# Designing a minibinder for a DsbA-like protein

The target is a DSBA-like thioredoxin domain-containing protein from Burkholderiaceae, and the binder has 65 residues.

Target sequence: MRLIYVADPMCSWCYGFGPQLADLRKRLADTLGAPAPVTVITGGLRPGQREPMAADKRDEILHHWHAVAERSGMPFDQSPAVAMRRDGFVYDTEPACRAVVMAREHWAEDDERVLTFFHAIQHAFYGEGRDTTQAGVLRDVALANGVEAEHFDAVFDTDALRDETREDFRLSRRWGITGFPSLLAEQGGTLYQIGRGYAPSVALYARAVEVLQQHPAPDAG

Starting binder: NEVITGDIKDKVKEAKDDPEIQEAYAKFKEKNKGLSIEEKIDKFMKEFPDFPEKVNKEQPGYFAV

This is the structural model for those sequences.
Amino acid sequence: MRLIYVADPMCSWCYGFGPQLADLRKRLADTLGAPAPVTVITGGLRPGQREPMAADKRDEILHHWHAVAERSGMPFDQSPAVAMRRDGFVYDTEPACRAVVMAREHWAEDDERVLTFFHAIQHAFYGEGRDTTQAGVLRDVALANGVEAEHFDAVFDTDALRDETREDFRLSRRWGITGFPSLLAEQGGTLYQIGRGYAPSVALYARAVEVLQQHPAPDAG
Amino acid sequence: NEVITGDIKDKVKEAKDDPEIQEAYAKFKEKNKGLSIEEKIDKFMKEFPDFPEKVNKEQPGYFAV
Repeated sequence: MRLIYVADPMCSWCYGFGPQLADLRKRLADTLGAPAPVTVITGGLRPGQREPMAADKRDEILHHWHAVAERSGMPFDQSPAVAMRRDGFVYDTEPACRAVVMAREHWAEDDERVLTFFHAIQHAFYGEGRDTTQAGVLRDVALANGVEAEHFDAVFDTDALRDETREDFRLSRRWGITGFPSLLAEQGGTLYQIGRGYAPSVALYARAVEVLQQHPAPDAG
Repeated sequence: NEVITGDIKDKVKEAKDDPEIQEAYAKFKEKNKGLSIEEKIDKFMKEFPDFPEKVNKEQPGYFAV
């Protein structure tokens, strides 16, 4: 079984979902006898926004973070200095998605490093109030997580990486995904939907087990 | 052999005891049957703003708003 995590690093429910995804992966590893591979697909919450957000919309989103904090237990920095409160802040999630796509390509055989980097971007934005729409901030997070400066500087602003990031957005929509987080399972060449939005790990695990029962692995596997 | 059916279709199916949404969705499907899944998502979100909000109250993040 492979998990496909369709998410955006600047989506509040994806940030809140981190502990549930971690617990699900632990439960699946116990059942499978090995870690399930995870592919991150960046679904694009607010890709390509060009205008500063209206103050009333910004305040609505900041108020919504209280509900995410209450349900998830995750910390949110809401101090006056956070990026979301800066005049002229443009809530464009494409650069952060593109950084995740860069990491997915760079560490193609290391799902843990990709997920750790994904969580580091989320923490920078939600936990530290940093502006993860800015290449300089994303660069600092990438370097802190083991991406070489030369690699980031050579790859991040390329048309090829922008195209791959847009392909993630198109794939998510072709799958009929309307929101994030979303979780799919690939088993036996077939793709199954196991999570739509924020859900507890026990419910996601039960659905993953149903998929395994429909398509059991060979005993000699 | 794919089993993905789409987030809108699946949530409307779960609301089978709501005749108002069942009728509205049936009319939406007929009106838009020539559209791509991407176009249907965009039009659905615009045409039925209350249904995504109701769903998100129970399953946060189901619909991107």

The site centres on a target loop, G176 to F180. Around it lie a helix bearing R173 and R174, a strand bearing L191 and R196, and a patch formed by W13 and Y198. The binder meets this surface with both terminal loops and with helices 1 and 3.

All structures and effects here are computed, and none has been confirmed by experiment. Each mutant is made from, and compared with, the best design so far.

## The terminal loops and nearby helices

Q: What does K57→I do in binder helix 4?

A: It is expected to hurt and is dropped. The lysine only grazes target R71, yet with isoleucine the binder cannot be placed reliably. So faint a contact does not explain the loss.

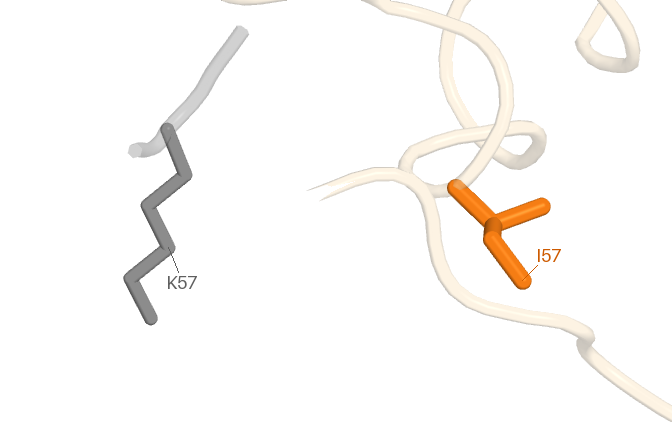
K57→I overlaid on the earlier pose, with the old side chain gray, the new one orange, and no target residue (blue elsewhere) near enough to draw. In every panel, a dashed line is a polar contact in that particular model; the description keeps to bonds found in a majority of the models.

Q: What about V3→D in the N-terminal loop, with S36→P and I37→T at the start of helix 3?

A: The trio is expected to hurt and is set aside. Beforehand, binder V3 pairs its backbone with target L191 and rests on target Y192, while binder I37 lies against target R174. The mutant's placement is uncertain, and no one edit can be blamed.

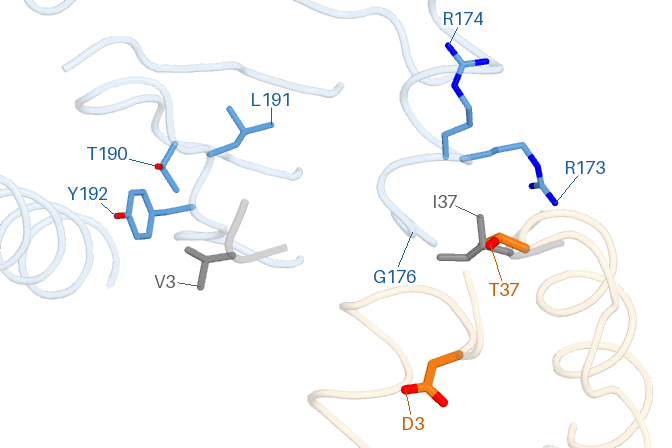
V3→D and I37→T overlaid on the earlier pose, near target R173, R174, L191 and Y192.

Q: How do P60→Q and G61→M fare in the C-terminal loop?

A: They are expected to hurt, so neither stays. Binder P60 sits against target W13 and R71 and bonds to the backbone of target Y198, while binder G61 pairs with the backbone of target F180. No dependable pose emerges afterwards. Rigid proline and flexible glycine may allow a loop shape that suits those bonds.

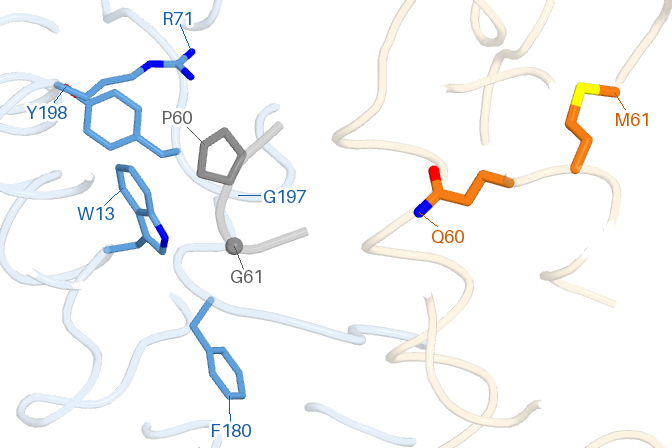
P60→Q and G61→M overlaid on the earlier pose, beside target W13, R71, F180 and Y198.

Q: What if both terminal loops change, through G6→K, G61→T and A64→L?

A: This mutant is expected to hurt and is discarded. Binder G6 skims target W175 and G176, and binder G61 and A64 make backbone hydrogen bonds with target F180 and T178, respectively. Larger side chains may crowd these close approaches, but the new pose is too uncertain to tell.

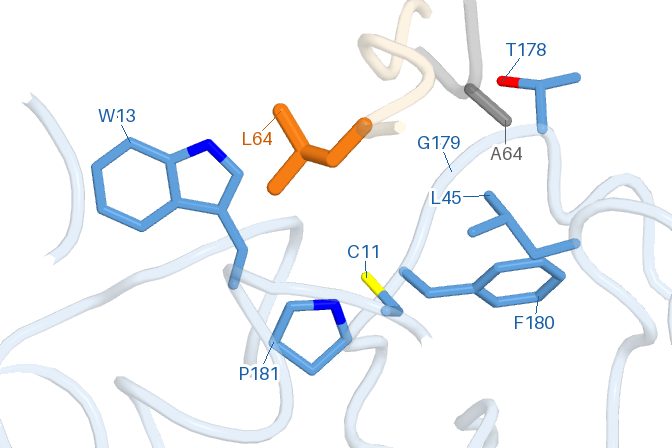
A64→L among target W13, L45, T178 and F180.

Q: What comes of reversing a charge in helix 1 with K9→E?

A: The edit is expected to help and is kept. Neither side chain holds a contact with the target. Glutamate may suit the arginine-rich site at a distance, or stabilize its own lysine-rich helix.

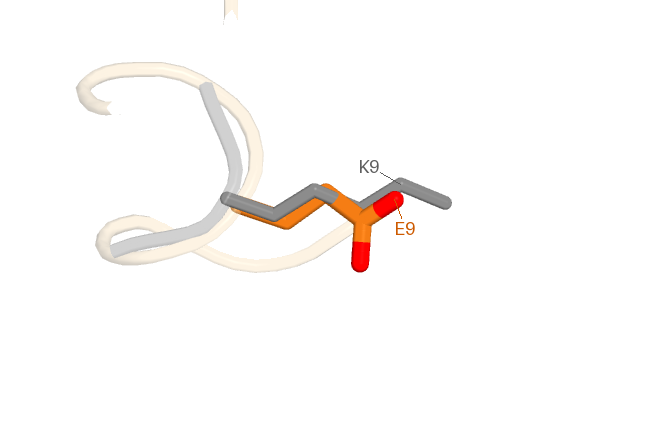
K9→E, with no target residue close enough to show.

Q: And E2→A with P60→N, one in each terminal loop?

A: The pair is expected to hurt badly and is rejected. Binder E2 only brushes target L191, Y192 and R207, whereas binder P60 lies on target W13 and bonds to target Y198. The mutant has no trustworthy pose. Losing the proline ring is a plausible cause, though that edit is never tested alone.

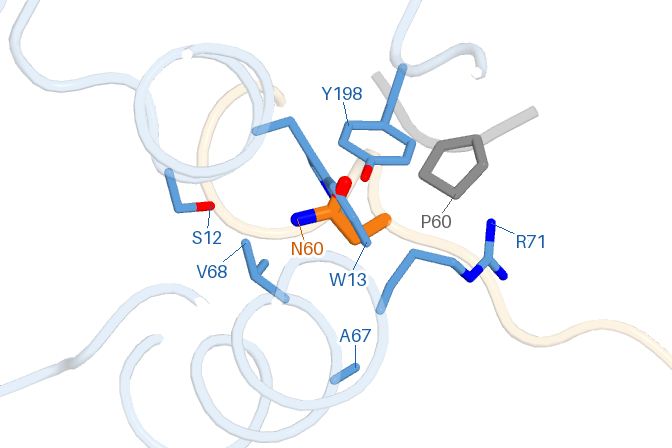
P60→N overlaid on the earlier pose, near target W13, R71 and Y198.

## The target's strand edge and arginine-bearing helix

Q: What happens with E2→Q near the N-terminus and N32→Y in helix 2?

A: Together they are expected to help, and both carry forward. Binder position 2 stays peripheral, now grazing target T190 and L191, and position 32 has no lasting contact in either form. Elsewhere, binder I37 gains packing against target R174 and G176, so the benefit may be indirect.

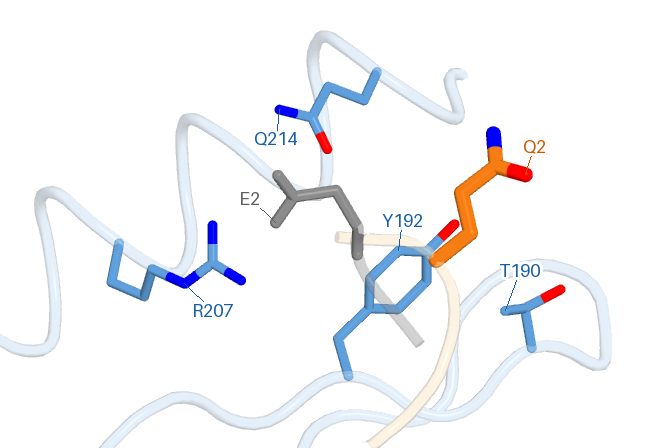
E2→Q with target T190, Y192, R207 and Q214.

Q: How does the binder take I37→T in helix 3 plus Q59→N in the C-terminal loop?

A: These edits are expected to hurt and are not adopted. The smaller threonine only skims target R174 and G176, where isoleucine packs. Asparagine, a carbon shorter than glutamine, loses the hydrogen bond to the backbone of target R196. Binder E38 also slips off target R174, and new contacts from binder T5 and M45 apparently do not compensate.

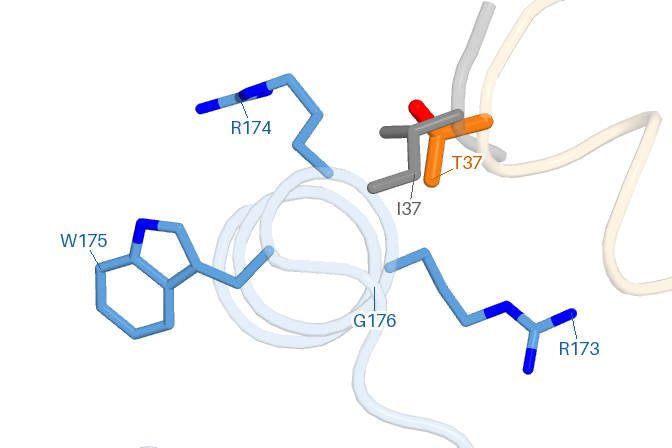
I37→T beside target R173, R174, W175 and G176.

Q: What if V3→D and I37→T come with P52→V in helix 4?

A: This combination is expected to help, and all three stay. Binder V3 by now only grazes the target strand, whereas D3 bonds to its backbone at L191 and rests on its Y192. Binder T37 again loosens against target R174, and binder V52, like the proline, makes no stable contact. Renewed strand pairing may contribute, but the first two edits also appear in a losing mutant, so context seems to matter.

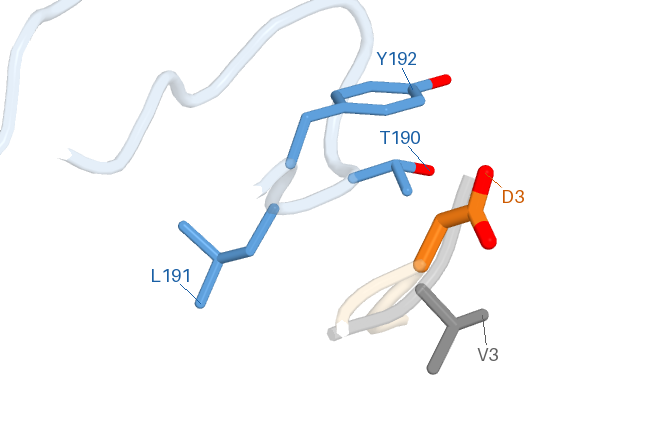
V3→D alongside target T190, L191 and Y192.

Q: What do Q2→I in the N-terminal loop and K11→A in helix 1 bring?

A: They are expected to help and are retained. Binder position 2 still touches target W175 and L191 only lightly, and position 11 remains off the interface. Binder I4 regains target L184, while binder D7 loses its packing against target R196. These small shifts leave the gain largely unexplained.

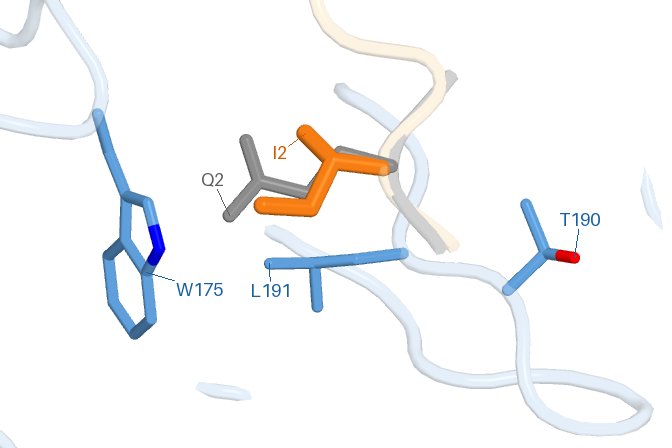
Q2→I near target W175, T190 and L191.

## The target's central loop and the binder's outlying positions

Q: What follows from N1→M at the N-terminus, with D7→P and I8→M in helix 1?

A: The mutant is expected to hurt greatly and is abandoned. Binder D7 hydrogen-bonds to target G176 and T178 and forms a salt bridge with target R196. Proline, lacking both a charge and a backbone NH, merely rests against target T178 and R196. Binder M8 loses the isoleucine's contact with target T178, while binder M1 keeps the asparagine's contacts. The damage therefore probably lies in helix 1.

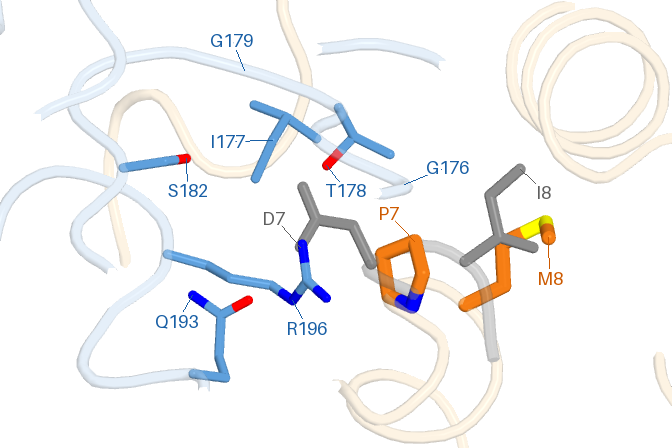
D7→P and I8→M facing target G176, I177, T178 and R196.

Q: What does S36→P do alone, in the loop before helix 3?

A: It is expected to make little difference, so serine stays. Neither residue engages the target, and the loop appears to tolerate proline's stiffness.

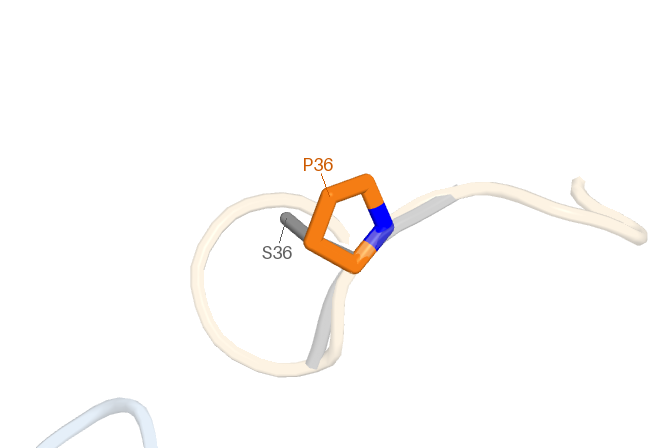
S36→P, with no target residue within drawing range.

Q: And K29→L in helix 2?

A: Leucine is expected to help and joins the design. The position has no persistent target contact before or after. Better packing within the binder is one possibility, but the interface offers no explanation.

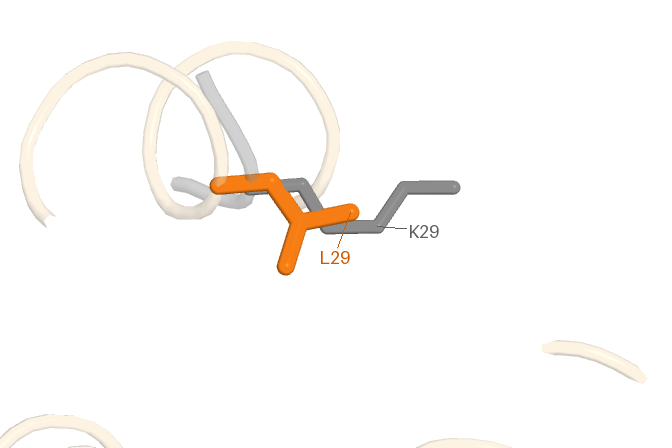
K29→L, with no target residue near enough to appear.

## The flanks of the site

Q: How do three loop edits, N1→M, D18→N and Q59→N, turn out?

A: They are expected to be roughly neutral and are left out. Binder M1 keeps the backbone bond to target L191 but loses target G189 and T190. Binder N59 gives up the bond to target R196, and position 18 stays clear of the target. The lost contacts may be dispensable, or offset by another edit.

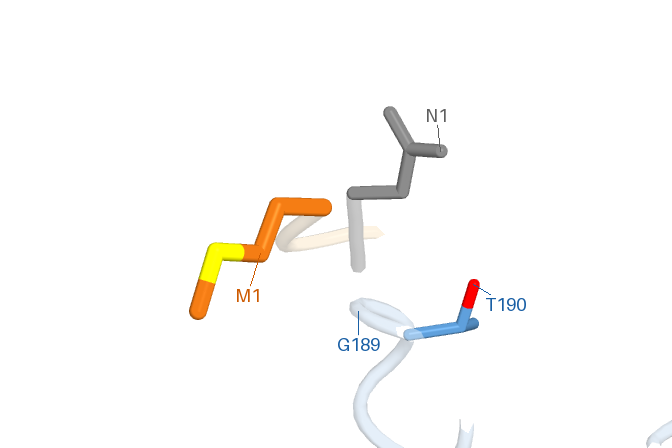
N1→M next to target G189 and T190.

Q: What is the effect of E38→R in helix 3 with G61→E in the C-terminal loop?

A: The pair is expected to hurt severely and is dropped. Binder E38 lies against target R173 and R174, where another arginine could be repelled. Glutamate at binder position 61 could disturb the backbone bond to target F180. The mutant cannot be positioned with confidence, and either edit could be responsible.

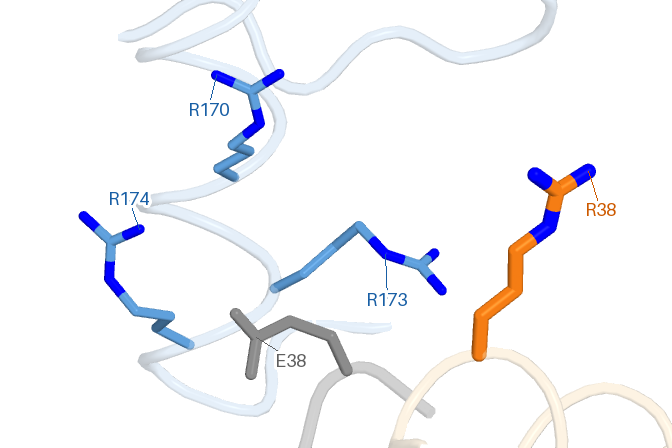
E38→R overlaid on the earlier pose, near target R170, R173 and R174.

Q: What about I2→Y and I4→V in the N-terminal loop, with D10→E in helix 1?

A: Little change is expected, and none is kept. Binder Y2 turns light touches into packing on target W175 and L191, adding a hydrogen bond to the tryptophan's backbone. However, the smaller V4 loses target L184, binder E10 loses the salt bridge to target R196, and binder N1 loses its backbone bonds. Gains and losses may cancel.

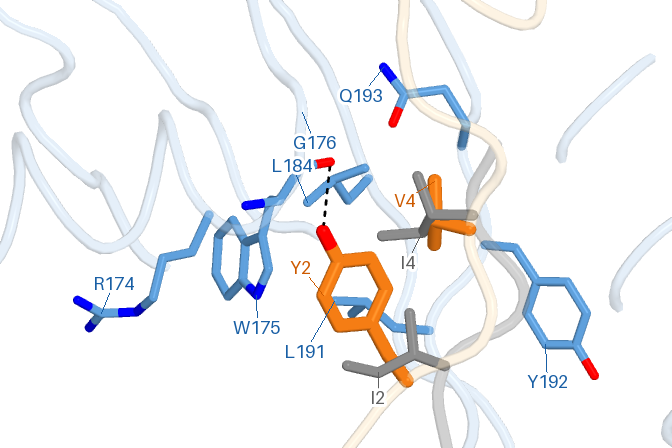
I2→Y and I4→V against target W175, L184, L191, Y192 and Q193.

## The whole interface

The best design overall carries E2→I, V3→D, K9→E, K11→A, K29→L, N32→Y, I37→T and P52→V. It is predicted to be far better than the start, with a confidently modelled interface.

Final binder: NIDITGDIEDAVKEAKDDPEIQEAYAKFLEKYKGLSTEEKIDKFMKEFPDFVEKVNKEQPGYFAV

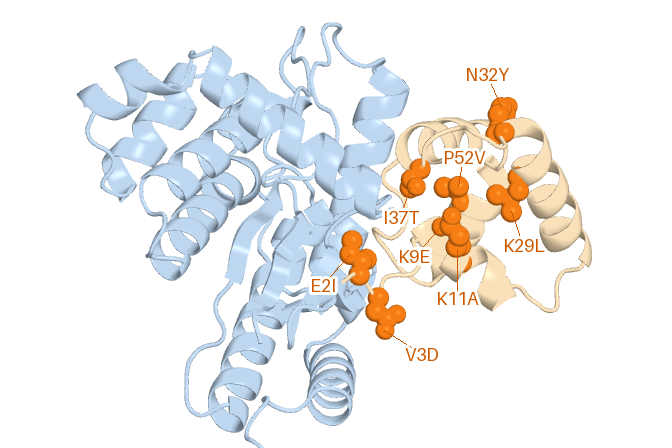
The final complex, with the target pale blue, the binder pale orange and the changed side chains as orange spheres.

The predictions favor backbone pairing on two fronts: binder positions 1 and 3 along the target strand around L191, and binder P60, G61, Y62 and A64 along target Y198 and T178 to F180. They favor acidic side chains facing the target's arginines, with binder D7 and D10 at R196 and binder E38 and D42 at R173. Branched hydrophobic residues supply packing, with binder I4 on target L184 and L191, and binder I8 and I41 on target T178.

They disfavor mutants that replace binder P60 or G61, put proline at 7 or put arginine at 38, although each of these edits comes with others. They also reward looking beyond the contacts, since the two edits expected to help on their own, K9→E and K29→L, both lie outside the interface.